# A minibinder against a CBS domain-containing protein from Bacillota

Target sequence: MQAQEFMVSKVKKVKEYDTVRSVIEKFIEFQISGLPVVNDRNEIVAFVSDGDILRYIGKHKDYFVDNFYYAFVVKGDNEEFEEREKRLLDLNVLEIAKRNVIKVSWDEEIEIIAAVLGKKQIKKVPVERNGVLVGIISRGDVIRNSFKSLL

Starting minibinder: NKIVKQKVKFFIDMAKQLAPIILEDYDVKADLVKDEIEEIIKQQAKKLEKKLEKVVKKGGSEEDMKKVMQDVLSELAPKIKRAVEDNSYYQ

Here is the predicted structure of the unmutated complex.
């Protein structure tokens, strides 16, 4: 069974010029946790997840670096939580999205896709054909299509 | 300029101290990001050199140079975090 046979082909996405505000609106509206980011040719250029948002707004610790001549504090956060949230909303999506995207070919076999999703902390994987976004596969999609005929 | 070059050397040594401390906060293999972190440090050192040369030309103090060093060093953490996050396995 190939990716094209069981993928979700009506894929929620954002454009590379969209803001994080648009991403968060889609997460809330559609109750989803990850979105592919595409250019105007519908080619995958990044992937943004709820984890990326949480890493931005979560509390960051300070770092201390010193030697005989200098002692520096590299502050983790220069603003309060609400200010960090407001700043995030106005950022371009590419400022927080993962640019090294793990994705599968449209003709990839379900067994290989299961291995990708099972060995990595990956909830969803975009499906591409020649770099163009054609679908998305979740862990649940693989389970349903692997075991349906056996149950 | 010898003063600028000395301060850039101190910056590089401190940046190399900071990078592994930041990496301890992430579950990522150091080999995956090693070259990218080295490049980030090199580019920040070049940025610092240019800024320090301007401070010296304007007759700036040791305090002025220290502030520039602090600012450039503080930029390093988000750049390293970005590189680490791009090479993480979660999606």
């Amino acid at each position: 069974m190939q990716a094209q046979e069981f993928m979700v082909s009506k894929v929620k996405k954002v454009k590379e010029y969209d803001t994080v505000r648009s991403v968060i609106e889609k997460f809330i509206e559609f109750q989803i946790s990850g979105l592919p980011v595409v250019n105007d040719r519908n080619e995958i250029v990044a992937f943004v997840s709820d984890g990326d948002i949480l890493r931005y707004i979560g509390k960051h610790k300070d770092y201390f670096v010193d030697n005989f001549y200098y002692a520096f504090v590299v502050k983790g956060d220069n603003e309060e939580f609400e200010e960090r949230e407001k700043r995030l909303l106005d950022l371009n999506v590419l400022e927080i999205a993962k640019r090294n995207v793990i994705k599968v070919s449209w003709d990839e076999e379900i067994e290989i896709i299961a291995a990708v999703l099972g060995k990595k902390q990956i909830k969803k994987v975009p499906v591409e054909r020649n770099g163009v976004l054609v679908g998305i596969i979740s862990r649940g999609d693989v389970i349903r299509n692997s075991f349906k005929s056996l149950l | 300029n010898k003063i600028v070059k000395q301060k850039v050397k101190f910056f590089i040594d401190m940046a190399k101290q900071l990078a592994p401390i930041i990496l301890e906060d992430y579950d990522v293999k150091a080999d995956l990001v090693k070259d990218e972190i080295e490049e980030i440090i090199k580019q920040q050192a070049k940025k610092l050199e240019k800024k320090l040369e301007k401070v010296v030309k304007k007759g700036g103090s040791e305090e002025d140079m220290k502030k520039v060093m602090q600012d450039v060093l503080s930029e390093l953490a988000p750049k390293i975090k970005r590189a680490v996050e791009d090479n993480s396995y979660y999606q």

All structures and binding outcomes described here came from prediction, and none was measured.

## Helix 1 and the C-terminal end

The first mutant, carrying D13E and E85N, scored above the starting design and became the parent sequence. Near the end of binder helix 3, Glu85 had only brushed the target's Arg55 and Lys98, whereas Asn85 hydrogen-bonded to target Asp52 and Arg55. An amide can both donate and accept hydrogen bonds, which may suit a site of mixed charge. In binder helix 1, Glu13 just reached the target's Asn67, where Asp13 had held no lasting contact.

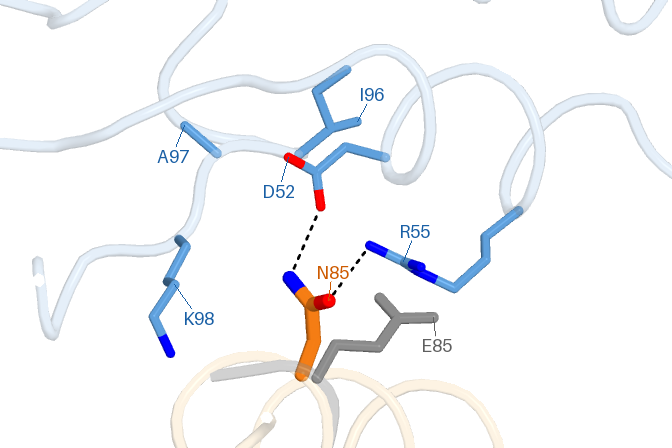
E85N beside target Asp52, Arg55 and Lys98, with the old side chain in gray, the new one in orange and target residues in blue. Dashes in these pictures mark polar contacts in a single prediction; only those that persist from model to model count as bonds in the text.

With M14L and I22F, the next mutant scored far below the parent sequence. Binder Met14 had rested against the target's Val65, Asp66, Tyr70 and Phe72, and binder Ile22 against its Tyr63. No reliable complex was predicted, so poor fit of the branched leucine or the bulkier phenylalanine could only be conjectured.

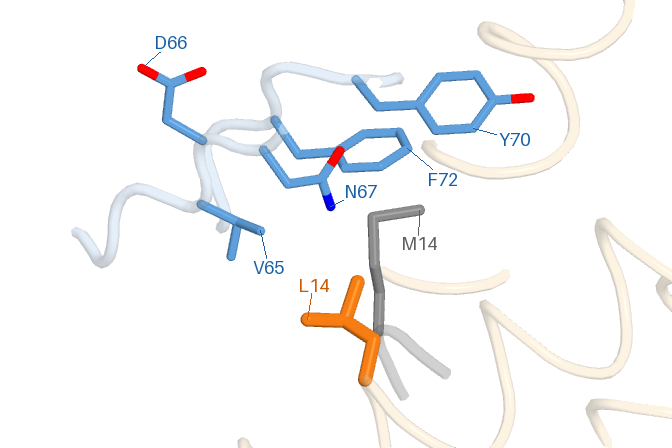
M14L with target Val65, Asp66, Tyr70 and Phe72.

S74D together with Y90D scored above the parent sequence, and both were kept. In the binder's tail, Tyr90 had by now been only grazing the target's Arg55 and Lys98. Asp90 formed a salt bridge with that arginine, lay against the lysine and hydrogen-bonded to target Ser49. Charge pairing plausibly outweighed the nearness of the target's acidic Asp50 and Asp52. Binder position 74 stayed at the margin of the interface.

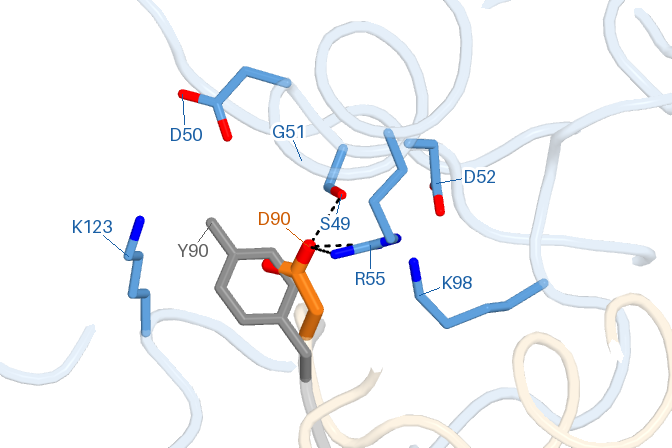
Y90D among target Ser49, Asp50, Asp52, Arg55 and Lys98.

The mutant combining I21L and Y89N scored above its parent and replaced it. Binder Leu21 leaned on the target's Tyr63 as isoleucine had. In the tail, Tyr89 had covered target Lys120 and Ile122; Asn89 gave up the isoleucine but hydrogen-bonded to the lysine's backbone. The binder's Ser88 and Gln91 also gained bonds to target Lys98, so a smaller polar residue may have helped the tail settle.

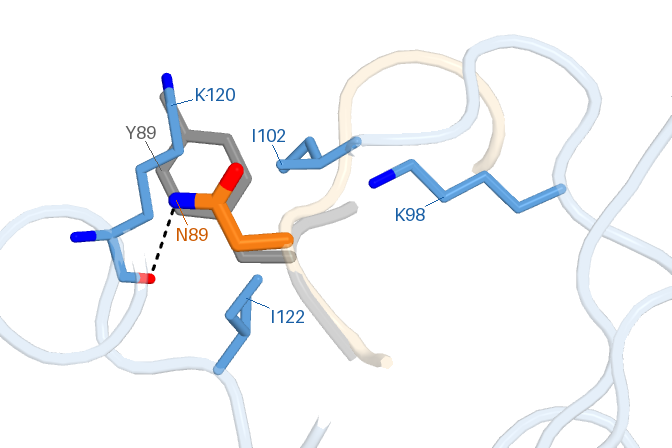
Y89N near target Lys98, Ile102, Lys120 and Ile122.

## The aromatic strands and positions outside the interface

M14L returned, this time with M65H, and the mutant scored below the parent sequence. Binder Leu14 retained the target's Val65, Asp66 and Phe72 but exchanged Tyr70 for Asn67. Binder position 65 made no lasting target contact with either side chain, although a polar histidine might have disturbed the binder's own packing. Since leucine allowed a complex here, I22F became the likelier cause of the earlier collapse.

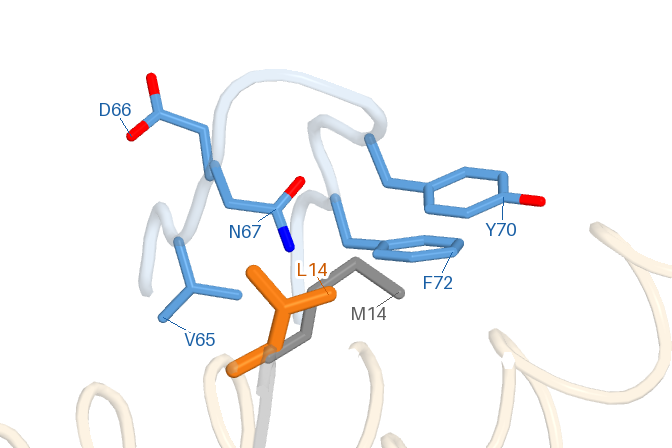
M14L against target Val65, Asp66, Asn67, Tyr70 and Phe72.

A mutant with V28M and V84I scored above the parent sequence and was carried forward. Neither binder position, one in a loop and one in helix 3, steadily touched the target before or after. Elsewhere, binder Leu18 and Asp25 gained packing on the target, while Asn89 and Asp90 lost hydrogen bonds to it. These contacts offered no clear explanation.

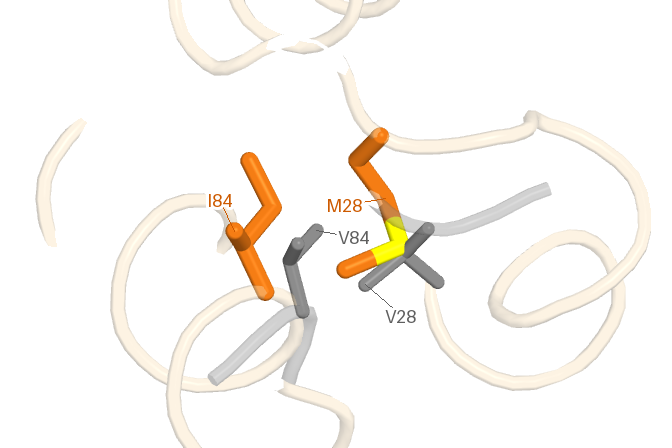
V28M and V84I, with no target residue close enough to be drawn.

## The Leu94–Arg99 segment and the flanks of both helices

Introducing R82A and S88R gave a mutant that scored far below the parent sequence. From binder helix 3, Arg82 had hydrogen-bonded to the backbone of the target's Leu94, Glu95 and Ala97, and alanine retained none of this. Arginine is well suited to gathering carbonyls at a helix end, so an anchor was probably lost. Binder Arg88 also placed a positive charge against target Arg55, which may have added to the damage.

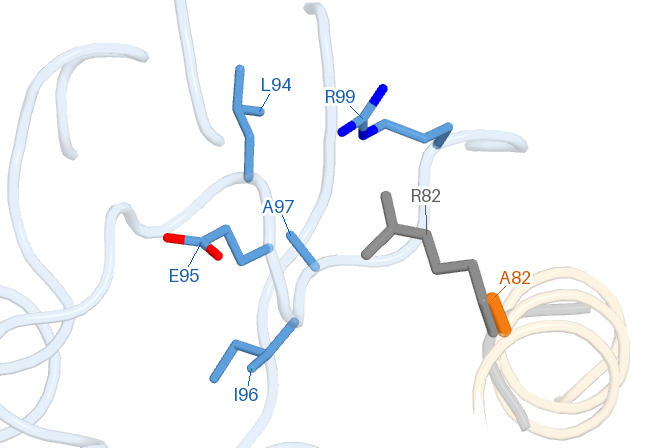
R82A opposite target Leu94, Glu95, Ile96, Ala97 and Arg99.

The combination of M14Q, L18F, K81E and D90S also scored far below the parent sequence, and no trustworthy complex emerged. It made binder position 14 polar beside a greasy patch and enlarged binder Leu18, which had fitted against the target's Tyr63, Val65 and Val74. It also reversed a peripheral charge and removed the salt bridge to target Arg55. Any of these could have contributed.

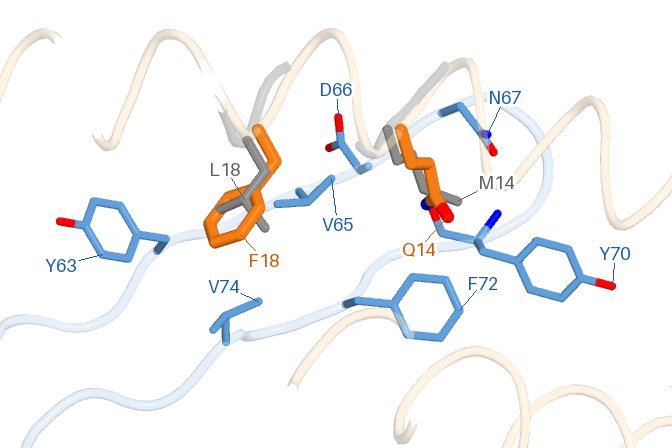
M14Q and L18F facing target Tyr63, Val65, Tyr70, Phe72 and Val74.

K81R and N87Q yielded a mutant that scored below the parent sequence. Binder Arg81 lay against the target's His60, which lysine had only skimmed, while Gln87 lost asparagine's light touch on target Asn100. The binder's Gln91 also lost a main-chain hydrogen bond to target Lys124. Although neighboring tail residues gained bonds, the lengthened side chains may have shifted the terminus unfavorably.

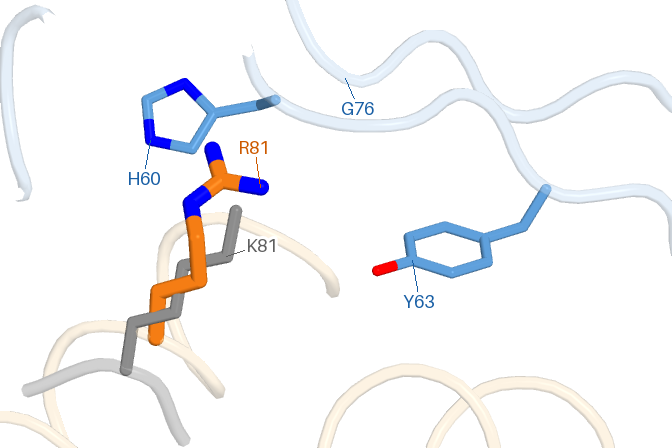
K81R near target His60 and Tyr63.

The mutant bearing E13D and L18I scored below the parent sequence too. Binder Glu13 had by this stage acquired a hydrogen bond to the target's Asn67, and the shorter aspartate lost it. Binder Ile18 touched only target Val65, whereas leucine had also reached Tyr63 and Val74. Both edits drew atoms back toward the helix, suggesting that reach mattered on this face.

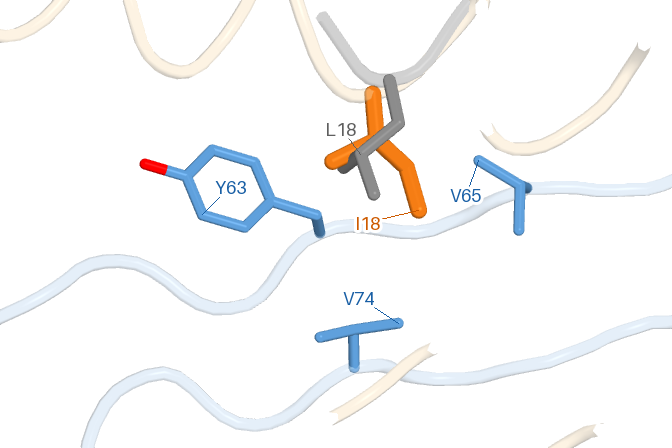
L18I with target Tyr63, Val65 and Val74.

With E62T and A77S, the mutant scored about level with the parent sequence, which was retained. Binder Thr62 lacked glutamate's hydrogen bond to the target's Tyr70, and Ser77 skirted target Val74 much as alanine had. The bond from binder Asn85 to target Asp52 also vanished. Neither bond seemed essential, perhaps because water can replace such polar partners.

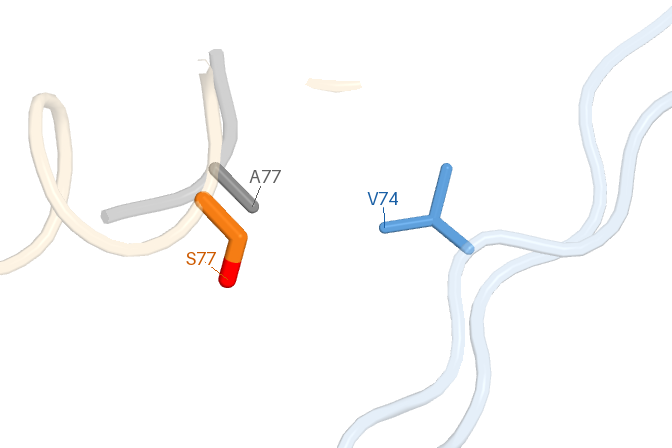
A77S beside target Val74.

## The Tyr63–Phe72 surface and the terminal glutamine

F10I, Y26Q, E62V and M69Y together scored far below the parent sequence, with no dependable placement of the binder. Binder Phe10 had lain on the target's Tyr69 and Tyr70, and binder Tyr26 on its Arg55; both rings were removed. The flexible binder Met69, packed against target Tyr70 and Phe72, became a bulky tyrosine that may not have fitted. Losing the bond from binder Glu62 had already been tolerated, which made that a weaker suspect.

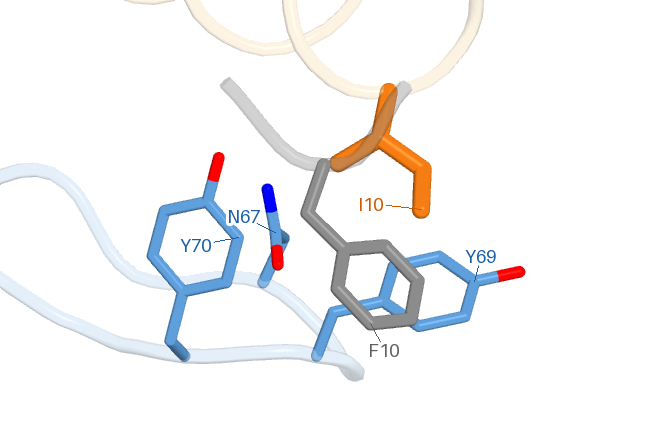
F10I next to target Asn67, Tyr69 and Tyr70.

A mutant with D25S, M69V, Q70A and R82Q likewise scored far below the parent sequence and gave no convincing complex. Binder Asp25 had formed a salt bridge with the target's Lys61 and a hydrogen bond with its Tyr63. Binder Met69 and Gln70 had both covered target Phe72, the glutamine also bonding to the backbone of target Val73. With these and binder Arg82 all shortened, several supports were probably lost at once.

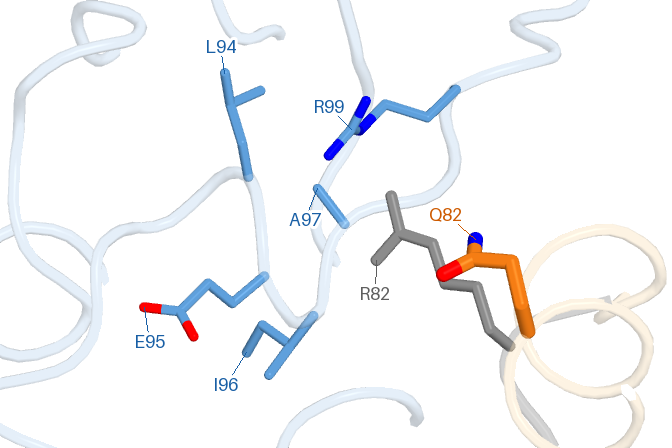
R82Q opposite target Leu94, Glu95, Ala97 and Arg99.

Combining F10N, Q17N, D90R and Q91I produced a mutant that scored far below the parent sequence. Binder Asn10 hydrogen-bonded to the target's Asn67 but left its Tyr69, and binder Asn17 lost glutamine's packing on target Val65. In the tail, Arg90 forfeited the salt bridge to target Arg55. Binder Gln91 had packed on target Phe47, Ile102 and Ile122 and bonded to the backbone of Ile102, Lys123 and Lys124. Isoleucine kept none of those bonds, making the tail a likely source of the loss.

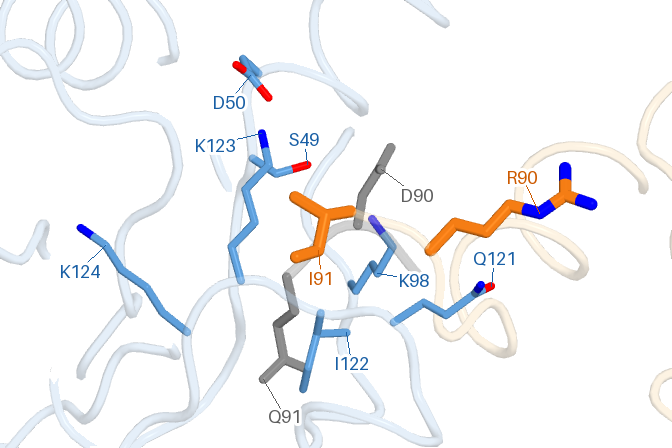
Q91I and D90R among target Ser49, Asp50, Lys98, Ile122, Lys123 and Lys124.

The mutant carrying F10N, M14L, I40A and D86N scored above the parent sequence and took its place. Binder Asn10 bonded to the target's Asn67 while preserving phenylalanine's contacts with Tyr69 and Tyr70, and binder Leu14 again traded target Tyr70 for Asn67. Binder Asn86 kept aspartate's bond to the backbone of target Arg99 and added packing on that residue. Binder position 40 stayed out of contact. No edit could be credited alone, but F10N and M14L, both seen in lower-scoring mutants, were evidently acceptable in this company.

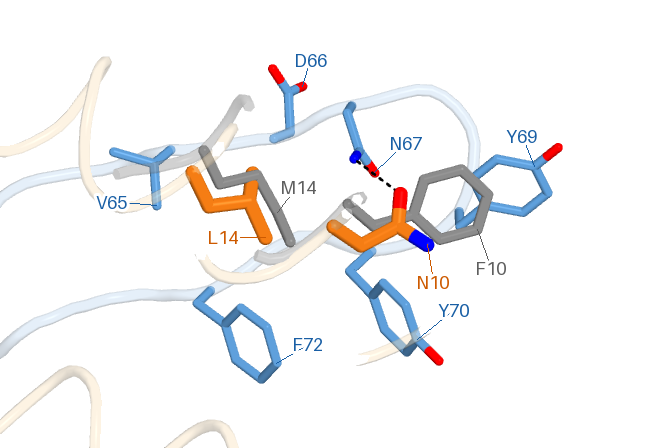
M14L and F10N against target Val65, Asn67, Tyr69, Tyr70 and Phe72.

With E13Y, L14F, M69I and Q91M, the mutant scored far below the new parent sequence. Binder Tyr13 lost glutamate's hydrogen bond to the target's Asn67. Binder Phe14 reached target Tyr70, but Ile69 withdrew from it and Asn10 lost its target contacts, possibly through crowding. Binder Met91 packed more widely than glutamine, yet lost the bonds to the backbone of target Ile102 and Lys124. Added hydrophobic contact apparently did not compensate.

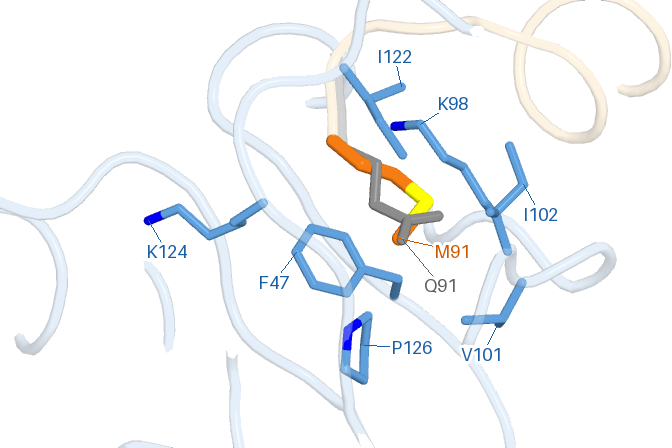
Q91M among target Phe47, Lys98, Ile102, Ile122, Lys124 and Pro126.

## The interface as a whole

The best design was the mutant that added F10N, M14L, I40A and D86N to the edits already retained (D13E, E85N, S74D, Y90D, I21L, Y89N, V28M and V84I). It scored far above the starting design, with a confidently predicted interface.

Its sequence: NKIVKQKVKNFIELAKQLAPLILEDYDMKADLVKDEIEEAIKQQAKKLEKKLEKVVKKGGSEEDMKKVMQDVLDELAPKIKRAINNNSNDQ

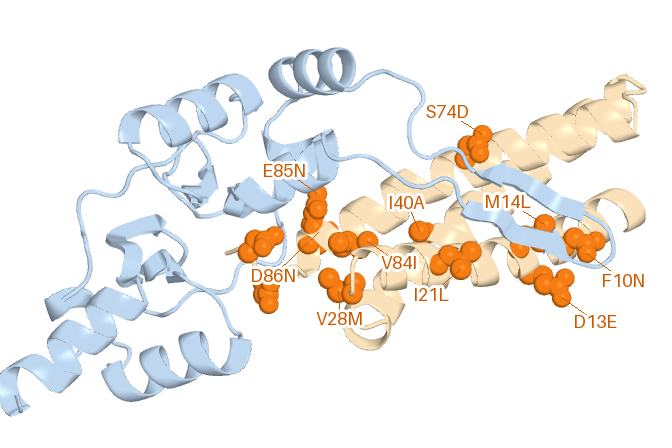
The whole final complex, with the target in pale blue, the binder in pale orange and side chains that differ from the start as orange spheres.

Across the target's Tyr63, Val65, Tyr70 and Phe72, the predictions favor medium-sized hydrophobic side chains: binder leucine or methionine at 14, Leu18, Leu21, Ile22, Met69 and Leu73. They favor polar partners around that patch, with binder Asn10 and Glu13 meeting target Asn67, Asp25 meeting target Lys61, and Gln17 and Gln70 bonding to the target's backbone.

At the binder's C-terminal end, they favor Arg82 against the backbone of target Leu94, Glu95 and Ala97, and small amides at 85 and 86. They also favor binder Asp90 opposite target Arg55, and a Gln91 that both packs and hydrogen-bonds.

Because edits always came in groups, the warnings remain inferences. The predictions argue against new aromatic rings at binder positions 14, 18, 22 and 69, β-branched residues at 18 and 69, added positive charge near target Arg55, loss of binder Arg82, and a hydrophobic replacement for binder Gln91.